User: I want to learn what makes an antibody bind this target better. The molecules are:
Target, a YlxR family protein from Micrococcales: MRTCVGCRRRDSQSNLLRVVRTSSGRLQADVRHCMPGRGAWLHPDRACLASALRRGGFSRSFRGEADASGLEDQIMFDAPAVSVGNNAREQPESRSDT
Starting antibody Fv, heavy chain then light chain: VH: QVQLQQPGTDLVKPGASVKLSCKASGYISKYAFLHWVKQRPGQGLEWIGNILPYYGDTNQNEKFKNKATLTVDKSSSTAYMHLSSLTSEDSAVYYCAIDQDDLEYWGQGTTLTVSS VL: DIVMTQSQKFMSTSVGDRVSVTCKASQNVEIDVAWYQQKPGQSPKALIYSASKRQSGVPDRFTGSGSGTDFTLTISDVQSEDLTEYFCEQVFLHPNTFGGGTKLEIK

Predicted structure:
């Protein structure tokens, strides 16, 4: 059982992505849970990632600077457990972006 | 920078449903959260839940799981909260607020009155 | 749910004074506390996030402090427009929860 740094809930390690900090301070996904050192744990969903990024959850977990650049691209966000048509990962629609 | 527009009032009958709107203008990042908050006199502020407007993913207060449903219409840049089976306990001011970067912006709130 | 307690519902102060509004969490919430100002008939205005960080555009006289379970919003050199209501919020664990509010009044 580990705590997700995004939602702060405990879950089985099999449901969580392990994230490690490299010597350069960059964060890297550890999909096979085999890399040495301190790990942070994250549900592989967008809400948990967004929560962790917004509040410095990784920096607090690693007790220091944590560069999350490129971390999103390393995460395999699963198809949501919800039914078809109610994907947890909804397709982006047109938005007012600048 | 971001502005949130909510209708000022809505009057509905007990047992009905209502869909409260929150229209956003300006830039919304893909990691932004849009929150819904209920305020009743004497009950203070209650967090209903939030939604990632870009992705549609939600977090919801279990207390409201059978009352409120959060959605976004990206084509109109509008977030919605659907409230079902309305009772007098649902009479309140409902705010939307967006949280991105180091800034938090609030709509002006919709005063919902549930009355026969 | 984490309970946020603002033990004083009302506090009396004078323009020019220094006043501190307190908030206590029922469990450790690290630094995941925000502070809001709400004037009558208006929506809340965000002041402080992460316990001590001022939102852009908020005057320097508003200062947040604390960690763990005990949090304080301090207003130095109180202005007449500051005589209104303040809420804390924990954003550590869903559901987010608010304190009951503290209203600053003229002494």
């Amino acid at each position: 059982m580990r705590t997700c740094v995004g939602c702060r809930r405990r879950d089985s390690q099999s449901n969580l992505l392990r994230v490690v900090r490299t010597s350069s301070g960059r964060l890297q996904a550890d999909v096979r849970h085999c890399m040495p050192g301190r790990g942070a744990w994250l549900h592989p969903d967008r809400a948990c990632l967004a929560s962790a990024l917004r509040r410095g959850g990784f920096s607090r977990s690693f007790r220091g600077e944590a560069d999350a650049s490129g971390l999103e691209d390393q995460i395999m966000f699963d198809a949501p457990a919800v039914s078809v048509g109610n994907n947890a990962r909804e397709q982006p629609e047109s938005r007012s972006d600048t | 920078q971001v502005q949130l527009q909510q209708p000022g009032t809505d009057l509905v009958k007990p047992g009905a449903s209502v869909k409260l709107s929150c229209k956003a203008s300006g830039y919304i990042s893909k990691y932004a959260f849009l929150h819904w908050v209920k305020q009743r006199p004497g009950q203070g502020l209650e967090w209903i839940g939030n939604i990632l407007p870009y992705y549609g993913d939600t977090n919801q207060n279990e207390k409201f799981k059978n009352k409120a449903t959060l959605t976004v219409d990206k084509s109109s840049s509008t977030a919605y909260m659907h409230l079902s089976s309305l009772t007098s306990e649902d009479s309140a001011v409902y705010y939307c607020a967006i949280d991105q970067d180091d800034l938090e912006y609030w709509g002006q709130g919709t005063t919902l009155t549930v009355s026969s | 749910d984490i309970v946020m307690t603002q033990s004083q519902k009302f506090m009396s102060t004078s323009v020019g004074d220094r006043v501190s509004v307190t908030c206590k969490a029922s469990q450790n919430v690290e630094i995941d506390v925000a502070w809001y100002q709400q004037k009558p008939g208006q929506s809340p205005k965000a002041l402080i996030y992460s316990a001590s960080k001022r939102q852009s555009g908020v005057p320097d006289r508003f200062t947040g402090s604390g960690s763990g379970t005990d949090f304080t919003l301090t207003i130095s050199d109180v202005q007449s427009e500051d005589l209104t209501e303040y809420f804390c919020e924990q954003v550590f664990l869903h559901p987010n929860t608010f304190g009951g509010g503290t209203k600053l009044e003229i002494k």
How does the starting design sit?

Reply: Every structure and every outcome we discuss comes from a prediction model; no assay has measured any of this binding. Residues are numbered sequentially along each chain.

The target surface is rich in arginine. In the modelled complex, the heavy chain covers a helical patch: its Phe33 and Leu52 pack on target Ala47 and Ala50, Leu52 and Tyr55 also pack on target Arg46, and Lys30 forms a salt bridge with target Glu72. Heavy Tyr31 packs on Ala50 and Leu53 and hydrogen-bonds to Glu72, while heavy Asp99 pairs with target Arg54. The light chain faces more arginines: its Glu30 and Asp32 form salt bridges with target Arg60, Asp32 also pairs with Arg8, and Phe92 and Leu93 pack on Arg8.

User: Start with the light chain: aspartate in place of Glu30 and tryptophan in place of Phe92. What happens?

Reply: Predicted binding is stronger, so this candidate becomes the current lead. Asp30 keeps the salt bridge with target Arg60. Trp92 still packs on target Arg8, although the backbone hydrogen bond that Phe92 made there is gone. Tryptophan's larger aromatic surface may suit the arginine side chain, but the two replacements arrive together and the pose shifts, so neither earns the credit alone.

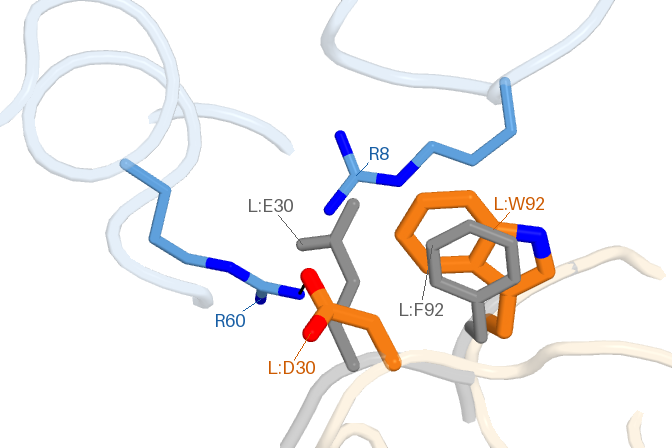
Light Trp92 and Asp30 beside target Arg8 and Arg60, with the old side chains in gray, the new ones in orange and the target's residues in blue. The close-ups each come from a single predicted structure, whose polar contacts are dashed; some don't hold up in repeat predictions, and the text doesn't count them.

User: Next, two light-chain serines, one in place of Ile31 and one in place of Leu93?

Reply: Predicted binding is much weaker, and the current lead stays. Leu93 was packing on target Arg8 and Arg9, whereas Ile31 made only slight contact with Arg60. With both serines in, the model no longer settles on a trustworthy binding position. A likely reason is the loss of greasy surface, since serine is small and polar, though the pair cannot be separated.

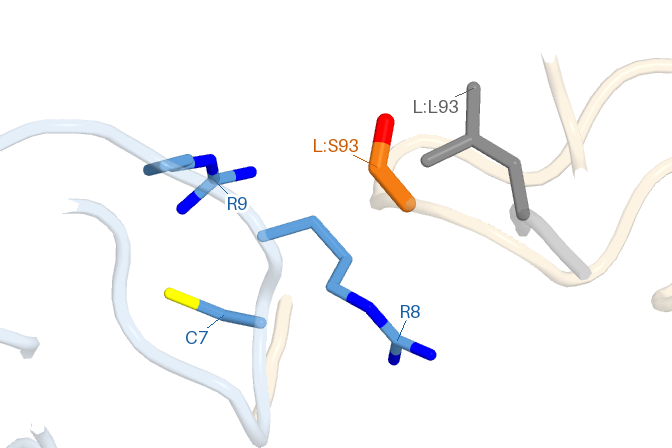
Light serine in place of Leu93, near target Cys7, Arg8 and Arg9.

User: On the heavy chain, what about valine in place of Leu52 and glycine in place of Leu103?

Reply: This candidate is predicted to bind much more weakly, so it is dropped. Leu52 sits on target Arg46, Ala47 and Ala50, while Leu103 has no steady contact with the target. The complex loses its dependable pose. Valine is shorter than leucine and may fill the helical patch less well, but the glycine could also contribute.

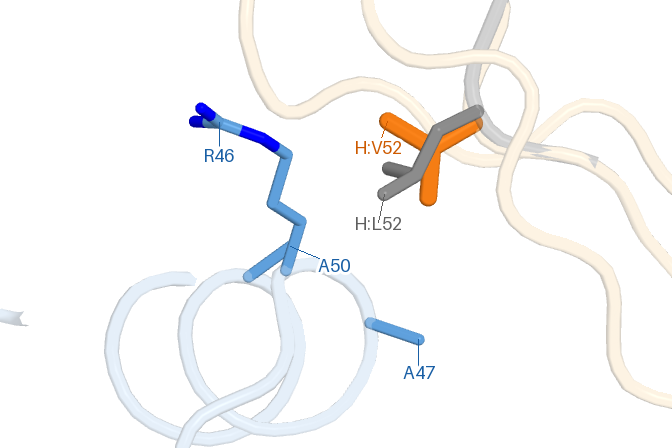
Heavy valine in place of Leu52, laid onto the earlier design's pose, near target Arg46, Ala47 and Ala50.

User: Then try a larger side chain there: tyrosine in place of heavy Leu52, with proline in place of heavy Tyr55?

Reply: Again predicted binding is much weaker, and the current lead is unchanged. Tyr55 was packing on target Arg46 and hydrogen-bonding to both Arg46 and Glu72. Proline has neither the aromatic ring nor the hydroxyl, which may explain part of the loss. Tyrosine at position 52 may also be too bulky or polar for the alanine-lined patch. No reliable placement emerges, so the shares of blame stay unknown.

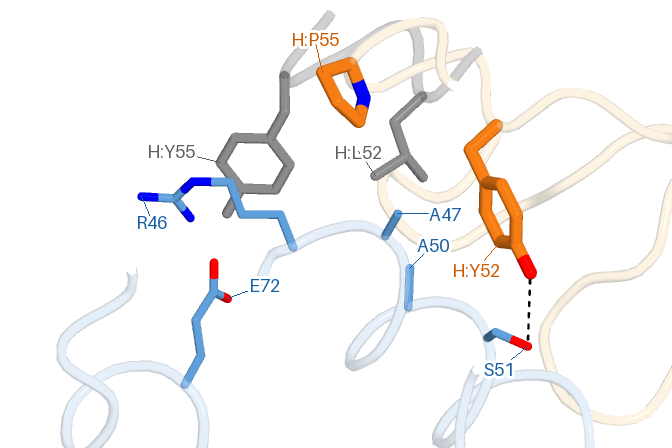
Heavy tyrosine in place of Leu52 and proline in place of Tyr55, near target Arg46, Ala47, Ala50, Ser51 and Glu72.

User: Now three at once: lysine in place of heavy Gln100, histidine in place of light Gln55, and aspartate in place of light Val91?

Reply: Predicted binding is stronger, and all three replacements are carried forward. The clearest new contact belongs to light Asp91: Val91 only grazed target Arg55, while Asp91 forms a salt bridge with it and also a backbone hydrogen bond. An acid facing an arginine is a plausible source of the gain. Heavy Lys100 and light His55 make no steady contact, but the pose shifts and heavy Phe33 now also packs on target Ser51, so the credit remains shared.

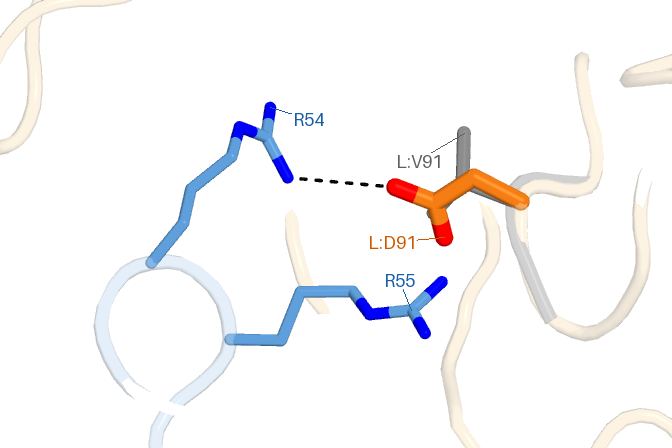
Light aspartate in place of Val91, with the old binder laid onto the new pose, near target Arg54 and Arg55.

User: In the heavy chain, glycine in place of Ser29, tryptophan in place of Ala32 and serine in place of Asp102?

Reply: This candidate has stronger predicted binding and becomes the current lead. Of the three new residues, only Trp32 touches the target steadily, packing on Arg54 where Ala32 had no steady contact. Its broad aromatic face may add useful surface. The pose also moves: heavy Asp99 switches its salt bridge from target Arg54 to Arg55, and Phe33 gives up Ser51. The contacts therefore do not prove that Trp32 is responsible.

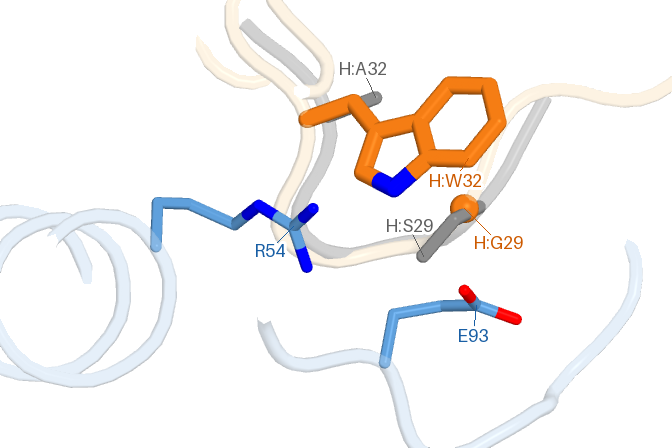
Heavy tryptophan in place of Ala32 and glycine in place of Ser29, with the old binder laid onto the new pose, near target Arg54 and Glu93.

User: What do leucine in place of heavy Tyr31, aspartate in place of heavy Tyr54 and arginine in place of light Lys53 do?

Reply: They leave predicted binding weaker, and the current lead stays. Tyr31 packed on target Leu49, Ala50 and Leu53 and hydrogen-bonded to Glu72; Leu31 keeps only the packing on Ala50. Leucine has no hydroxyl to replace that bond, a probable part of the cost. The other two positions lack steady contacts before and after. New contacts from heavy Asp57 to target Arg46, and from the light Asp91 backbone to Arg55, do not make up the difference.

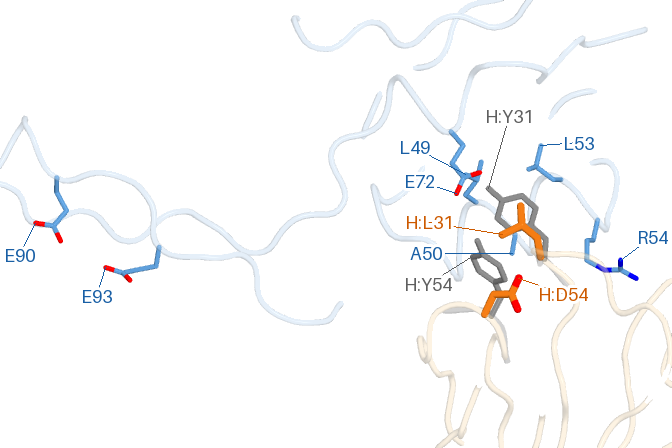
Heavy leucine in place of Tyr31 and aspartate in place of Tyr54, near target Leu49, Ala50, Leu53, Arg54, Glu72, Glu90 and Glu93.

User: And aspartate in place of heavy Glu104 with tyrosine in place of light His94?

Reply: Predicted binding is essentially unchanged, so neither replacement is kept. His94 made a backbone hydrogen bond to target Arg9; Tyr94 only brushes Arg9 and Ser51. Heavy position 104 stays out of steady contact. Elsewhere, heavy Asp99 loses its salt bridge with target Arg55 while light Asp32 gains one, so traded contacts may roughly balance.

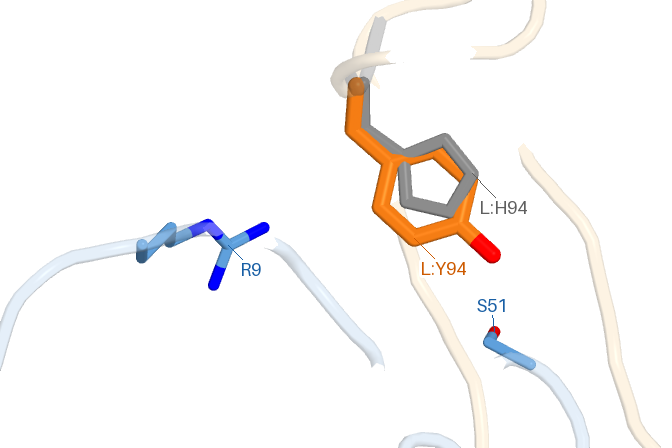
Light tyrosine in place of His94, with the old binder laid onto the new pose, near target Arg9 and Ser51.

User: Suppose the light chain takes serine in place of Asp30 and glycine in place of Asp32?

Reply: Predicted binding is weaker, and the current lead holds. Asp30 formed a salt bridge with target Arg60, and Asp32 formed salt bridges with Arg8 and Arg60. Ser30 just grazes Arg60, and Gly32 has no steady contact. Removing two negative charges that face arginines is the likely problem, although the two positions are not tested separately. A new backbone hydrogen bond from heavy Asp101 to Arg55 does not compensate.

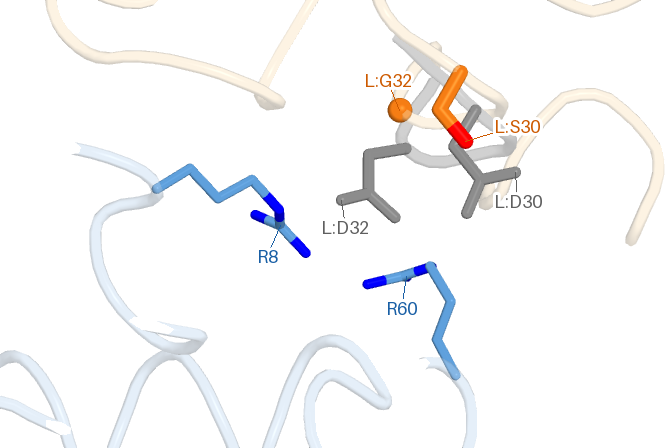
Light glycine in place of Asp32 and serine in place of Asp30, near target Arg8 and Arg60.

User: How about serine in place of heavy Lys30, aspartate in place of heavy Leu52 and serine in place of light Lys53?

Reply: Much weaker predicted binding, and nothing carries forward. Lys30 held a salt bridge with target Glu72, and Leu52 packed on Arg46 and Ala50. Serine cannot supply the positive charge, and a charged aspartate is a poor match for the alanine side of the patch. Either could matter; the model finds no convincing pose that would tell them apart.

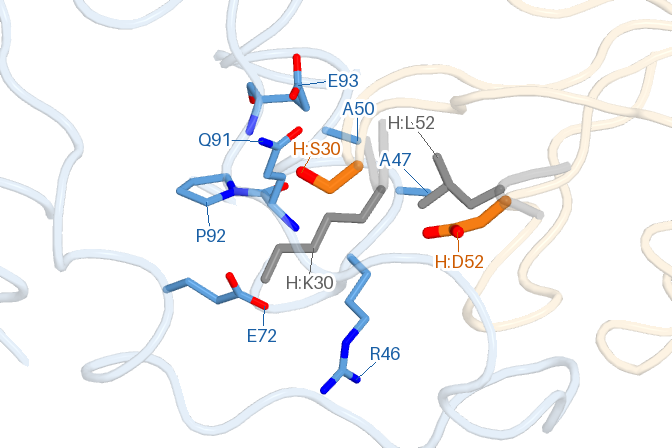
Heavy serine in place of Lys30 and aspartate in place of Leu52, laid onto the earlier design's pose, near target Arg46, Ala47, Ala50, Glu72, Gln91, Pro92 and Glu93.

User: In the heavy chain, serine in place of Tyr27 and glutamine in place of Asp99?

Reply: Predicted binding comes out weaker, leaving the current lead in place. Asp99 paired with target Arg55; uncharged Gln99 packs on Arg54 without a salt bridge, and heavy Trp32 loses its packing there. The missing charge is a reasonable suspect. Yet light Asp32 and Asp91 pick up salt bridges with Arg55 and Arg54 respectively, so the contacts explain the result only in part. Position 27 has no steady contact either way.

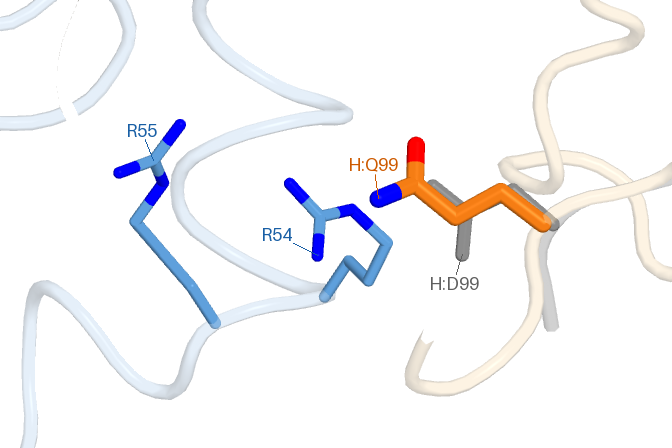
Heavy glutamine in place of Asp99, near target Arg54 and Arg55.

User: Three more heavy-chain replacements: asparagine in place of Tyr27, arginine in place of Tyr31 and isoleucine in place of Tyr55?

Reply: This candidate is predicted to bind much more weakly and is set aside. Tyr31 and Tyr55 both packed on the target and hydrogen-bonded to Glu72. Neither arginine nor isoleucine offers an aromatic ring with a hydroxyl, which may be why the predicted complex falls apart. The result cannot say which loss weighs more.

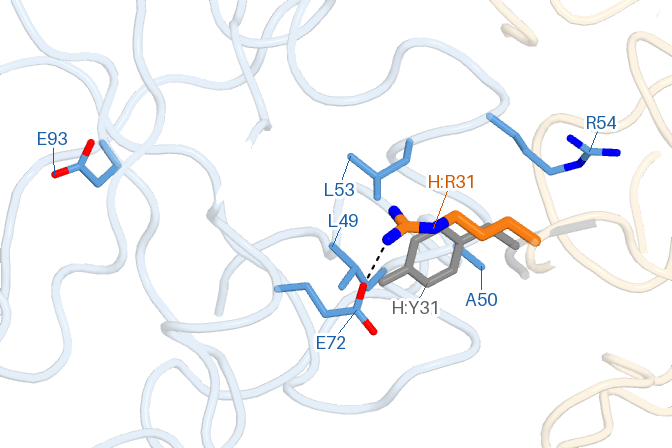
Heavy arginine in place of Tyr31, near target Leu49, Ala50, Leu53, Arg54, Glu72 and Glu93.

User: What about phenylalanine in place of heavy Leu52, alongside glycine in place of light Asp32?

Reply: Predicted binding is much weaker, so the current lead remains. Phenylalanine is greasy like leucine but bulkier, and may not fit against target Arg46 and Ala50. Gly32 also removes the acid that paired with Arg8 and Arg60. That same glycine accompanied a smaller loss earlier, alongside Ser30, which hints that Phe52 does harm here, without isolating it.

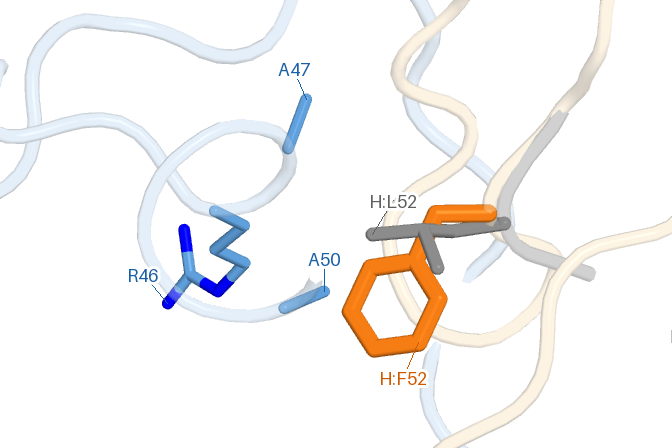
Heavy phenylalanine in place of Leu52, laid onto the earlier design's pose, near target Arg46, Ala47 and Ala50.

User: Try glutamate in place of heavy Asp99, tyrosine in place of heavy Asp101 and glycine in place of light Leu93?

Reply: Predicted binding is much weaker, and none of these is kept. Glu99 retains the salt bridge with target Arg55, so losing that contact is not the explanation. Gly93 has no side chain to replace Leu93's packing on Arg8, a plausible cost, and the neighboring His94 loses its backbone hydrogen bond to Arg9. Tyr101 touches Arg54 only lightly, as Asp101 did with Arg54 and Arg55. The blame cannot be divided.

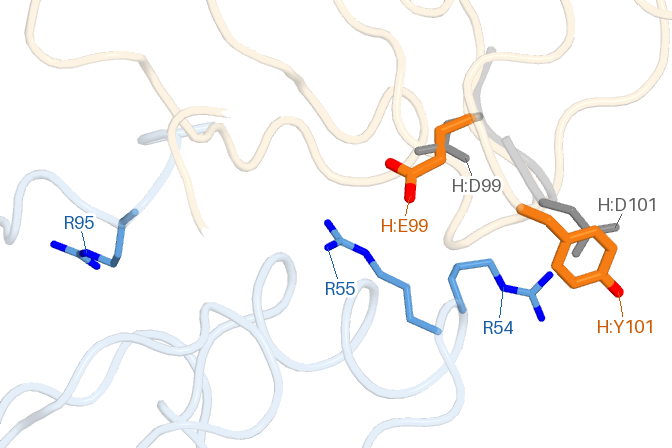
Heavy glutamate in place of Asp99 and tyrosine in place of Asp101, near target Arg54, Arg55 and Arg95.

User: And in the heavy chain, histidine in place of Lys30, arginine in place of Tyr54 and tyrosine in place of Asp99?

Reply: Once more, much weaker predicted binding; the current lead stands. Two salt bridges vanish, Lys30 with target Glu72 and Asp99 with Arg55, and Tyr55 loses its hydrogen bond to Glu72. Losing paired charges at both ends is the likeliest reason. Arg54 on the heavy chain finds no steady contact, and new light-chain backbone hydrogen bonds from Asp91 and Trp92 to target Arg55 do not rescue the candidate.

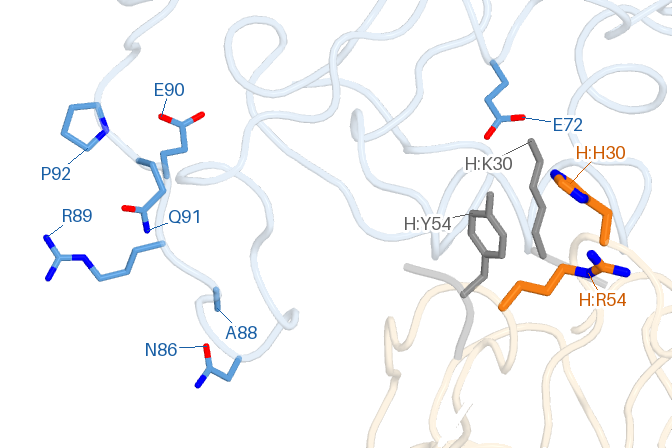
Heavy histidine in place of Lys30 and arginine in place of Tyr54, near target Glu72, Asn86, Ala88, Arg89, Glu90, Gln91 and Pro92.

User: Consider asparagine in place of heavy Asp57, together with tyrosine in place of light His94.

Reply: Predicted binding is stronger, and both replacements join the current lead. Asp57 only skimmed the target; Asn57 hydrogen-bonds to target Asp45 and packs on Arg46. Swapping an acid for a neutral amide beside Asp45 probably removes a repulsion. Tyr94 keeps the backbone hydrogen bond to Arg9 this time. Because Tyr94 made little difference alongside Asp104, Asn57 looks the likelier contributor, but the shifted pose also gives Tyr31 a hydrogen bond to Arg46 and returns Asp99's salt bridge to Arg54.

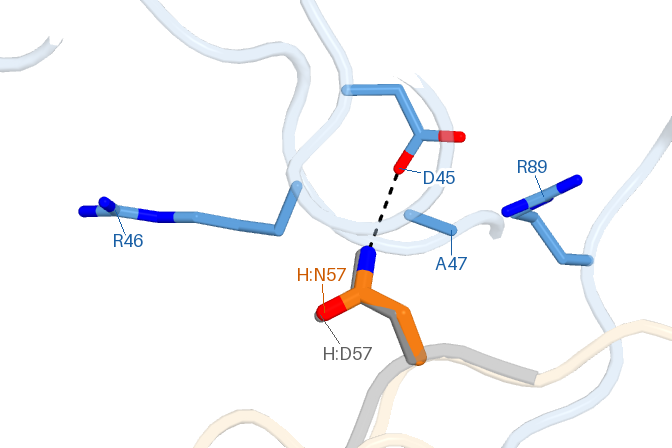
Heavy asparagine in place of Asp57, with the old binder laid onto the new pose, near target Asp45, Arg46, Ala47 and Arg89.

User: Which design is best overall, and what does this target want from a binder?

Reply: The last candidate is the overall best, with much stronger predicted binding than the starting design.
Final antibody Fv, heavy chain then light chain: VH: QVQLQQPGTDLVKPGASVKLSCKASGYIGKYWFLHWVKQRPGQGLEWIGNILPYYGNTNQNEKFKNKATLTVDKSSSTAYMHLSSLTSEDSAVYYCAIDKDSLEYWGQGTTLTVSS VL: DIVMTQSQKFMSTSVGDRVSVTCKASQNVDIDVAWYQQKPGQSPKALIYSASKRHSGVPDRFTGSGSGTDFTLTISDVQSEDLTEYFCEQDWLYPNTFGGGTKLEIK

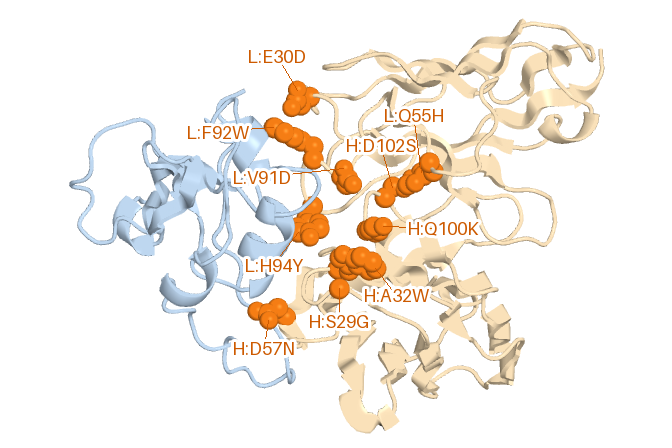
The whole final complex, with the target in pale blue, the binder in pale orange and the side chains that differ from the start as orange spheres.

The predictions favor acids facing the target's arginines. Light Asp30, Asp32 and Asp91 and heavy Asp99 all form salt bridges with them in the final model. Neutral replacements at 30, 32 and 99 accompany losses, always in combinations. At heavy 99, even glutamate sits in a much weaker candidate, so charge alone may not be enough.

On the helical patch, the predictions favor leucine at heavy 52: valine, tyrosine, phenylalanine and aspartate all appear in much weaker candidates, though never alone. Heavy Tyr31 and Tyr55 seem to need both their ring and their hydroxyl, and heavy Lys30 suits target Glu72. Heavy Asn57 fits beside target Asp45 better than an acid appears to.

On the light chain, Leu93 is best left greasy, since serine and glycine both accompany large losses. Trp92 offers a broad aromatic surface to Arg8. Position 94 contacts the target through its backbone and accepts histidine or tyrosine. Heavy Trp32 arrives with a gain, but its packing on Arg54 is absent from the final model, so its role stays uncertain.

What to avoid, then, is stripping acids away from the arginines, resizing or charging heavy position 52, and trimming the tyrosines that reach Glu72.